The target was DsrC, a sulfur relay protein from a gammaproteobacterium, with the sequence: MIMLNINVSTTTTAHRCYQLLDAEGFLIDPYDWSPAFTEARAAERQLELTEKHWQLISLIRHKYLILGAIPPMRSVCKAIGFEKHELKEQFGSCLDIWRLAGLPYPGEEAKTYMS

The binder was a nanobody, numbered here sequentially along its chain rather than by an antibody scheme, and it began as: QVQLQESGGGLVQAGGSLRLSCAASGGTSSLQYMGWFRQAPGKEREFVAASFWVEDDTYYADSVRGRFTISRDNAKNTVYLEMNSLKPEDTAVYYCAANRANTRRLSPPSEYDFWGQGTQVTVSS

Computed backbone of the complex, before any changes:
């Protein structure tokens, strides 16, 4: 399957995102991520991405990929400026934030804490 | 489209100091790292320093650690490189670079999507 030009439709972009996910909806290779991945996943949830959302995505990806750590997700969200009710309403769980950030399955222990 | 504009280059004597600035404009909300590379005549472009955009995490090449300081002003979409204790070996064109959050390592130039035009730094003996 060959990726077409930059004017590929939203439906095509969503289809390619699903091909790159594991059975639980995590991106298998985090380096297949691009801003378009997060935009497509946000659109599925009818979530409008703001500067705070991009800061959150960048921070989580930085801590995981560069620093090698799974951050305390609630603390990271609070530091960026999200209130508890915003997180529940917009994402549902920290695990859904992890999916939106295009990161791989975080392991059973981390998954429990993010649920 | 992200555009990067460097300023602050010039001629300075060995042991001196210089401050470079790089202003980013256009589409900056998804940037993750901004930093500096340099290229001396006949050499490959090499990593100097990078700053994570969201928090104050900074990274330096060994050759400049302790002498150079990178900092950022997110309100102005600008990073700075404070260069102290300059040596003739620091003579190079300095390039500002930026990327989006898909970086395996900070040092390879191929990890950076956006580049400035460069500013000359010359350190005399």
């Amino acid at each position: 399957m060959i990726m077409l030009n930059i004017n590929v439709s939203t439906t095509t972009t969503a289809h390619r995102c699903y091909q790159l996910l594991d059975a639980e909806g995590f991106l298998i290779d985090p380096y297949d991520w691009s801003p378009a991945f997060t935009e497509a996943r946000a659109a599925e949830r009818q979530l409008e991405l703001t500067e705070k959302h991009w800061q959150l995505i960048s921070l989580i990806r930085h801590k995981y990929l560069i620093l090698g750590a799974i951050p305390p997700m609630r603390s990271v969200c609070k530091a960026i400026g999200f209130e508890k009710h915003e997180l529940k309403e917009q994402f549902g769980s920290c695990l859904d934030i992890w999916r939106l950030a295009g990161l791989p399955y975080p392991g059973e222990e981390a998954k429990t804490y993010m649920s | 489209q992200v555009q990067l504009q460097e300023s602050g280059g010039g001629l300075v004597q060995a042991g001196g100091s210089l401050r470079l600035s790089c202003a980013a404009s256009g589409g900056t909300s998804s940037l993750q790292y901004m930093g500096w590379f340099r290229q001396a005549p006949g050499k490959e472009r090499e990593f100097v320093a990078a700053s994570f955009w969201v928090e104050d995490d900074t990274y330096y090449a060994d050759s400049v650690r302790g002498r150079f300081t990178i900092s950022r002003d997110n309100a102005k979409n600008t990073v700075y490189l404070e260069m102290n204790s300059l040596k003739p070996e620091d003579t190079a064109v300095y390039y500002c670079a930026a990327n989006r959050a898909n970086t395996r390592r900070l040092s390879p130039p191929s990890e950076y999507d956006f580049w400035g035009q460069g500013t000359q730094v010359t350190v005399s003996s």

The site on DsrC was mostly helical, taking in P30, Y31, P35 and a stretch from E51 to L67, along with loop residues such as W33. Every structure, and every verdict on whether binding rose, fell or held, came from computation rather than measurement.

The first round changed the binder's Y to Q at position 33 (CDR1) and R to W at 104 (CDR3). Y33 had hydrogen-bonded to target H62 and packed against it and I66, while R104 had rested on target Y31. Given these mutations, the binder was predicted to bind far worse. No reliable pose emerged; losing the ring beside H62 may have contributed.

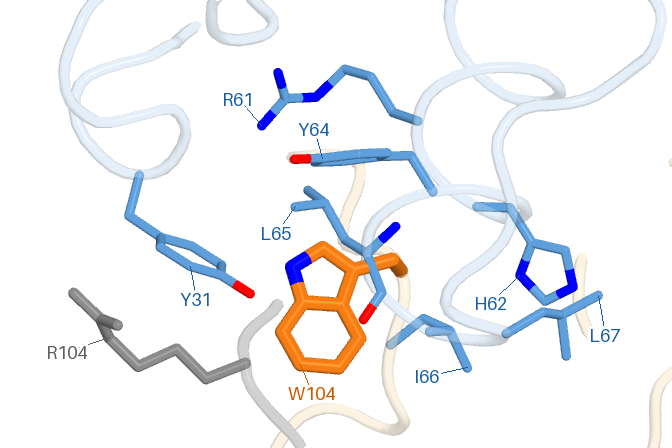
R to W at 104, overlaid on the earlier pose near target Y31, L65 and I66, with the old side chain gray, the new one orange and target residues blue. Dashes in these pictures mark polar contacts in a single prediction; only those that persist from model to model count as bonds in the text.

Again from the starting design, the next round changed Y to W at 33, F to P at 52 (CDR2) and N to R at 102 (CDR3). Y33 had met target H62 and I66, F52 had covered S58, L59 and H62, and N102 had hydrogen-bonded to R61 and the backbone of target Y31 and W33. The modelled result was a large loss of binding. With three contacts disturbed and no dependable pose, no single mutation could be blamed.

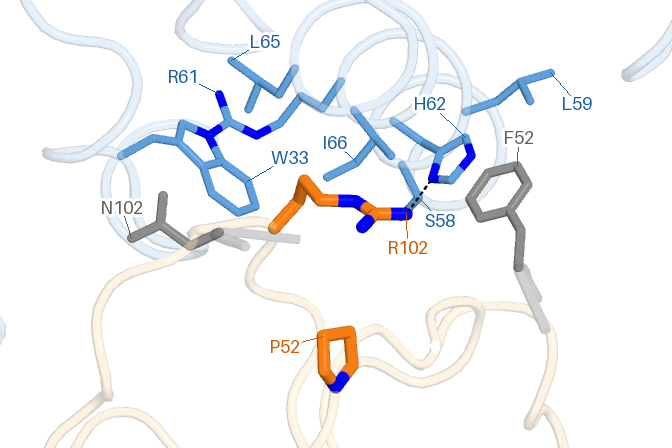
N to R at 102 and F to P at 52, with target W33, S58, L59, R61 and H62.

The third round changed Y to L at 59 (CDR2), which had leaned on target H62, and N to M at the hydrogen-bonding position 102. With both in place, predicted binding stayed about level, and the starting design was kept. L59 of the binder made no lasting contact, but M102 lay against target R61, H62, L65 and I66. New nonpolar packing may have offset the lost hydrogen bonds.

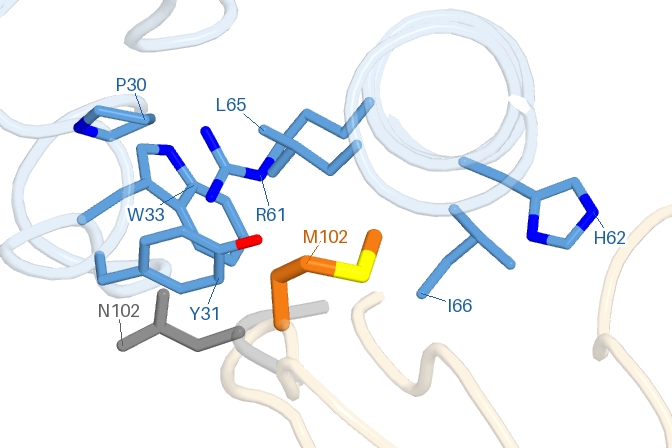
N to M at 102, with target Y31, W33, R61, H62, L65 and I66.

In CDR1, S then became R at 29 and L became E at 31; the old residues had only grazed target W54 and S58, respectively. This variant showed a predicted gain in affinity and became the working design. R29 packed against W54 and formed a salt bridge with target E39, whereas E31 found no steady partner. Binder W53 also settled onto target Q55 and S58. Arginine's reach and positive charge offered the likeliest explanation.

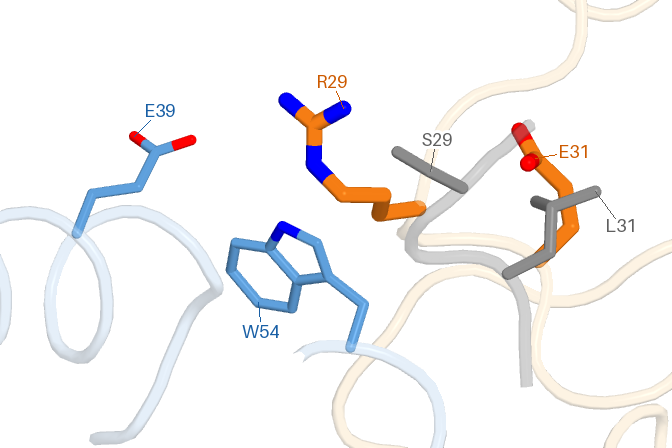
S to R at 29 and L to E at 31, with target E39 and W54.

Round five changed Q to F at 32 (CDR1), F to I at 52 and D to N at 113 (CDR3). Q32 had touched target S58, F52 had spanned S58, L59 and H62, and D113 had made no regular contact. So altered, the binder was expected to bind worse. F32 failed to engage, I52 reached only H62, and binder W53 lost its hold on S58. Coverage of the helix had apparently been given up without replacement.

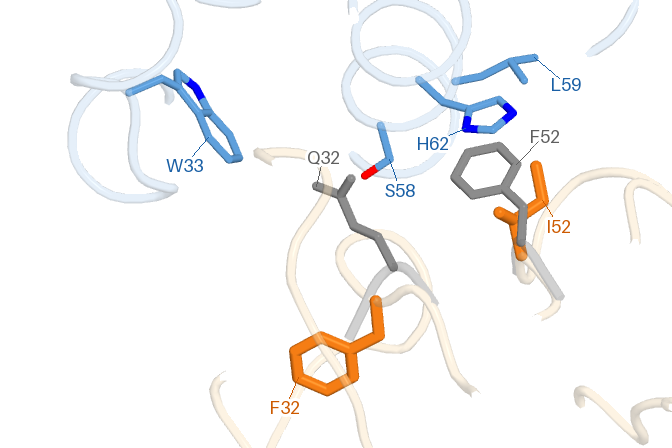
F to I at 52 and Q to F at 32, with target S58, L59 and H62.

Q to F at 32, the residue against target S58, was next paired with W to R at 53 (CDR2). W53 had lain across target E51, W54, Q55 and S58, hydrogen-bonding to the last. The computed consequence was a severe loss of binding. The complex could not be placed with confidence, perhaps because this design depended on the broad tryptophan contact.

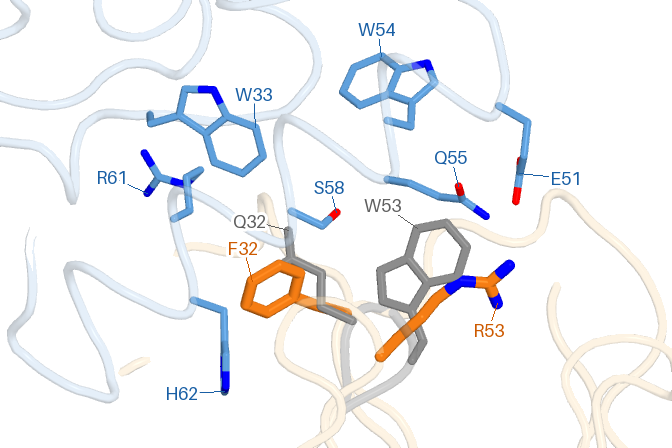
W to R at 53 and Q to F at 32, overlaid on the earlier pose with target E51, W54, Q55 and S58.

The seventh round changed E to Y at 55 and D to Q at 57, both in CDR2. E55 had packed against target L59 and formed a salt bridge with K63, and D57 had hydrogen-bonded to H62. With these mutations, predicted binding fell steeply. No trustworthy pose was found, but removing two negative charges near K63 and H62 was a plausible cause.

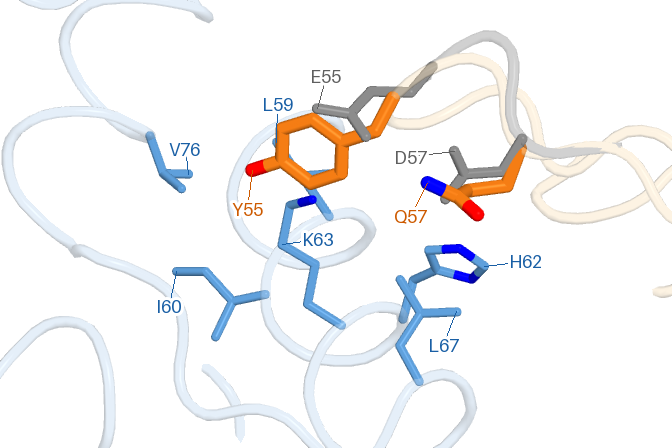
E to Y at 55 and D to Q at 57, overlaid on the earlier pose with target L59, H62 and K63.

The same two acids were then replaced by E to Q at 55 and D to F at 57, alongside F to Q at 52, the ring over target S58, L59 and H62. This variant suffered a large predicted loss of affinity, again without a credible pose. Glutamine resembles glutamate in shape but cannot form a salt bridge, although the other two mutations could equally have been responsible.

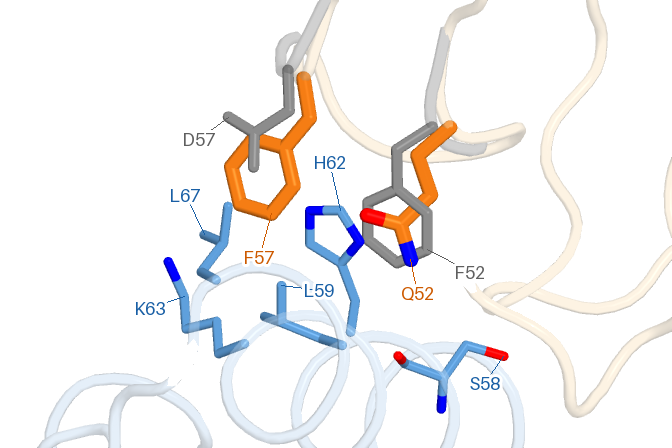
F to Q at 52 and D to F at 57, overlaid on the earlier pose with target S58, L59, H62 and K63.

Round nine combined Q to F at 32 with R to S at 100 (CDR3). Q32 lay against target S58, and R100 had no stable contact in the working design. Given this pair, the binder was predicted to bind better, and both mutations were carried forward. F32 now packed against target W54 and S58, S100 brushed W33, and binder A101 regained a backbone hydrogen bond to R61. Since F32 had appeared in two unsuccessful variants, removing the bulky arginine may have let the ring and CDR3 settle.

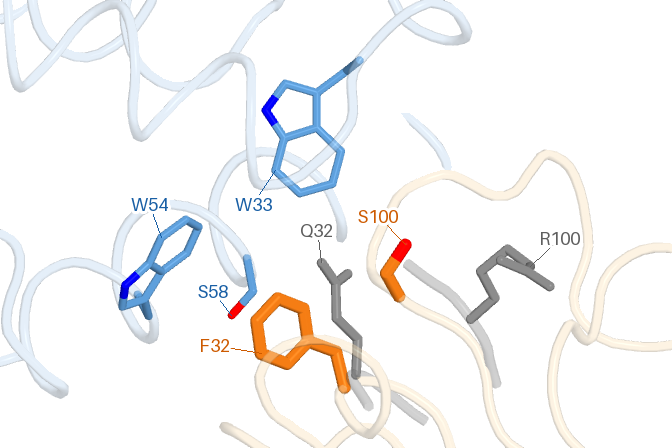
Q to F at 32 and R to S at 100, with target W33, W54 and S58.

The tenth round changed E back to L at 31, F to I at 52 and W to R at 53. E31 had lacked a partner, F52 had covered target S58, L59 and H62, and W53 had stretched from E51 to S58. The modelled result was a large improvement in binding, making this the working design. R53 formed a salt bridge with target E51, while L31 remained out of contact. I52 touched only H62, but F32 spread onto L59 and H62, seemingly taking over from the old phenylalanine. I52 and R53 had each featured in an earlier loss, so their value probably depended on their neighbors.

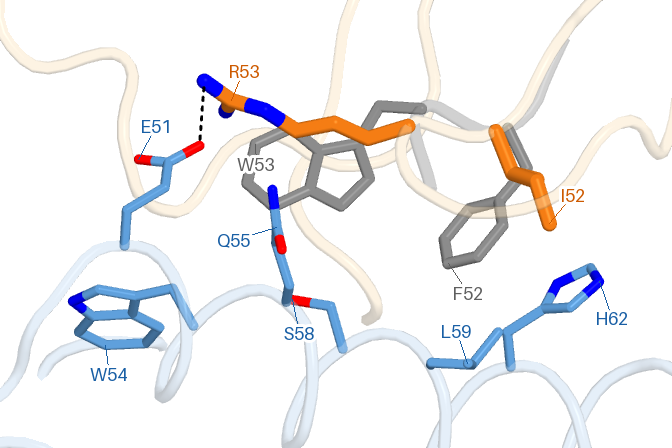
W to R at 53 and F to I at 52, with target E51, S58, L59 and H62.

Next came F back to Q at 32, R back to W at 53 and E to V at 55. F32 had covered target S58, L59 and H62, while R53 and E55 had paired with E51 and K63. With the three in place, computed binding dropped sharply. Q32 touched only S58, W53 did not recover its former contacts, and V55 scarcely reached L59. Losing both salt bridges and the central packing likely explained the decline.

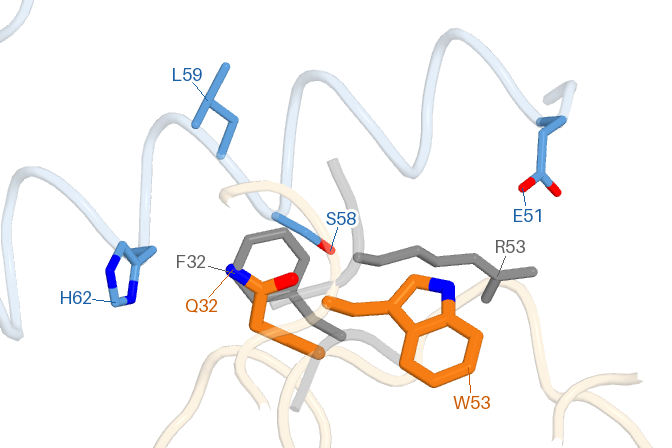
F to Q at 32 and R to W at 53, with target E51, S58, L59 and H62.

Round twelve changed V to T at 54 (CDR2) and Y to D at 59. V54 had rested on target Q55, and Y59 had both packed against and hydrogen-bonded to H62. This variant was predicted to lose affinity. T54 preserved the Q55 contact but D59 made no steady one, pointing to position 59. Leucine had been tolerated there in an earlier design, so aspartate's charge or shortness may have mattered.

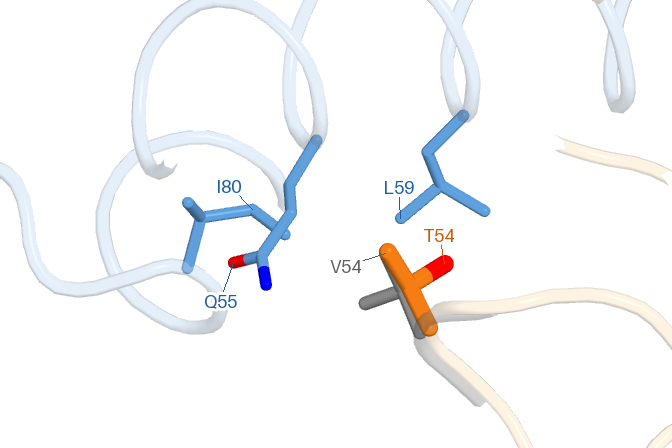
V to T at 54, with target Q55, L59 and I80.

The following round changed S to D at 30 (CDR1), F to K at 32 and D to T at 57. S30 had sat against target P35 and W54, F32 had covered the middle of the helix, and D57 by now only skimmed H62 and L67. The binder carrying these was expected to bind far worse. No convincing pose resulted; two new charges on largely nonpolar contacts may have been costly.

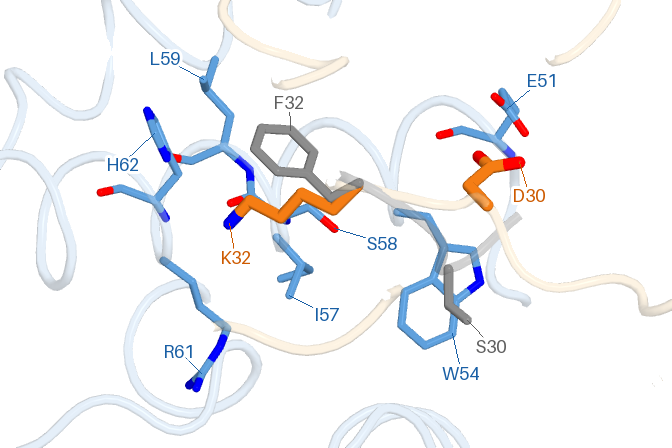
F to K at 32 and S to D at 30, overlaid on the earlier pose with target W54, S58, L59 and H62.

Y to D at 59, the tyrosine on target H62, was then combined with E to M at 55, the partner of L59 and K63. The predicted outcome was a loss of binding. M55 packed against target L59 and H62 but could not keep the salt bridge, and D59 again went unpartnered. Because D59 was shared with another weakened variant, the effect of methionine remained uncertain.

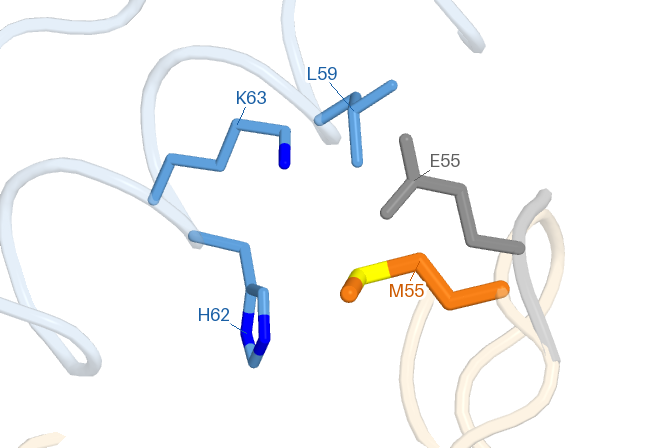
E to M at 55, with target L59, H62 and K63.

Round fifteen changed S to T at 30, against target P35 and W54, and T to P at 103 (CDR3), in faint contact with target Y31 and I66. With these in place, modelled binding fell markedly. Both new residues kept the old contacts, which therefore did not explain the loss. However, F32 shifted from target L59 and H62 toward W33 and W54, suggesting that the added methyl or the rigid proline had displaced the loops.

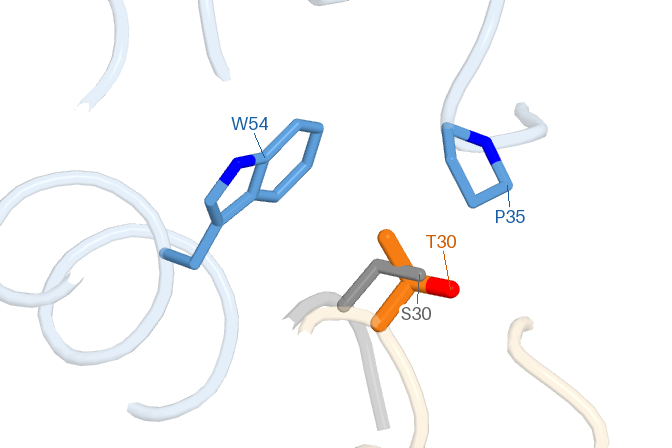
S to T at 30, with target P35 and W54.

Another round changed R to K at 29, F to R at 32 and T to R at 103. R29 had lain on target W54, F32 on S58, L59 and H62, and T103 lightly on Y31 and I66. This variant showed a large predicted loss of affinity and had no reliable pose. Like lysine before it, arginine at 32 may have been ill-suited to a packing site near target R61.

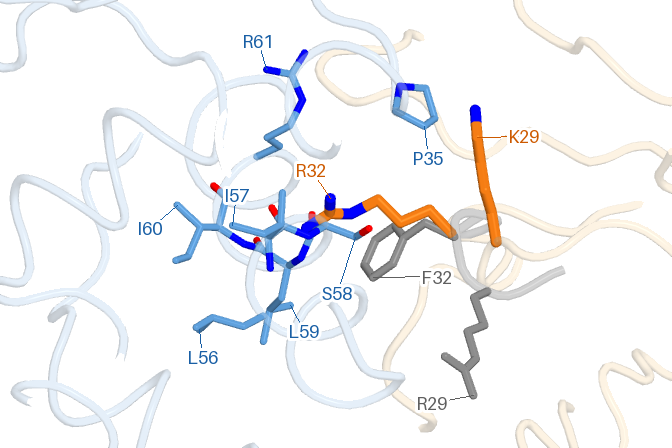
F to R at 32 and R to K at 29, overlaid on the earlier pose with target S58, L59 and R61.

The best design overall was that of round ten, with a confidently modelled interface and far better predicted binding than the start. It carried S to R at 29, Q to F at 32, F to I at 52, W to R at 53 and R to S at 100, giving: QVQLQESGGGLVQAGGSLRLSCAASGGTRSLFYMGWFRQAPGKEREFVAASIRVEDDTYYADSVRGRFTISRDNAKNTVYLEMNSLKPEDTAVYYCAANSANTRRLSPPSEYDFWGQGTQVTVSS

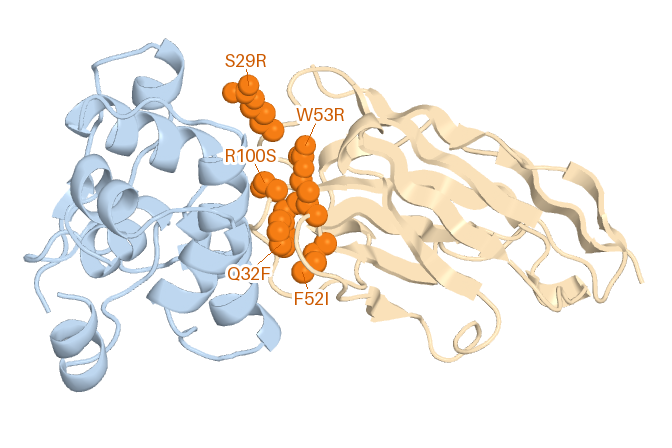
The final complex, with the target pale blue, the binder pale orange and side chains differing from the start as orange spheres.

The predictions favored a binder that covered target S58, L59 and H62 with an aromatic ring at 32, supported by isoleucine at 52 and hydrogen-bonding tyrosines at 33 and 59. Complementary charges flanked this patch, with binder R53 facing target E51 and binder E55 facing K63. In CDR1, arginine at 29 and a small serine at 30 met target W54. In CDR3, small residues at 100 and 101 accompanied N102, which hydrogen-bonded to target W33 and R61, while R104 rested on Y31. The predictions disfavored variants with a positive charge at 32, aspartate at 59, no acid at 55, or threonine at 30 together with proline at 103. No mutation was tested alone, and several fared differently in different company, so these preferences applied to combinations more securely than to single residues.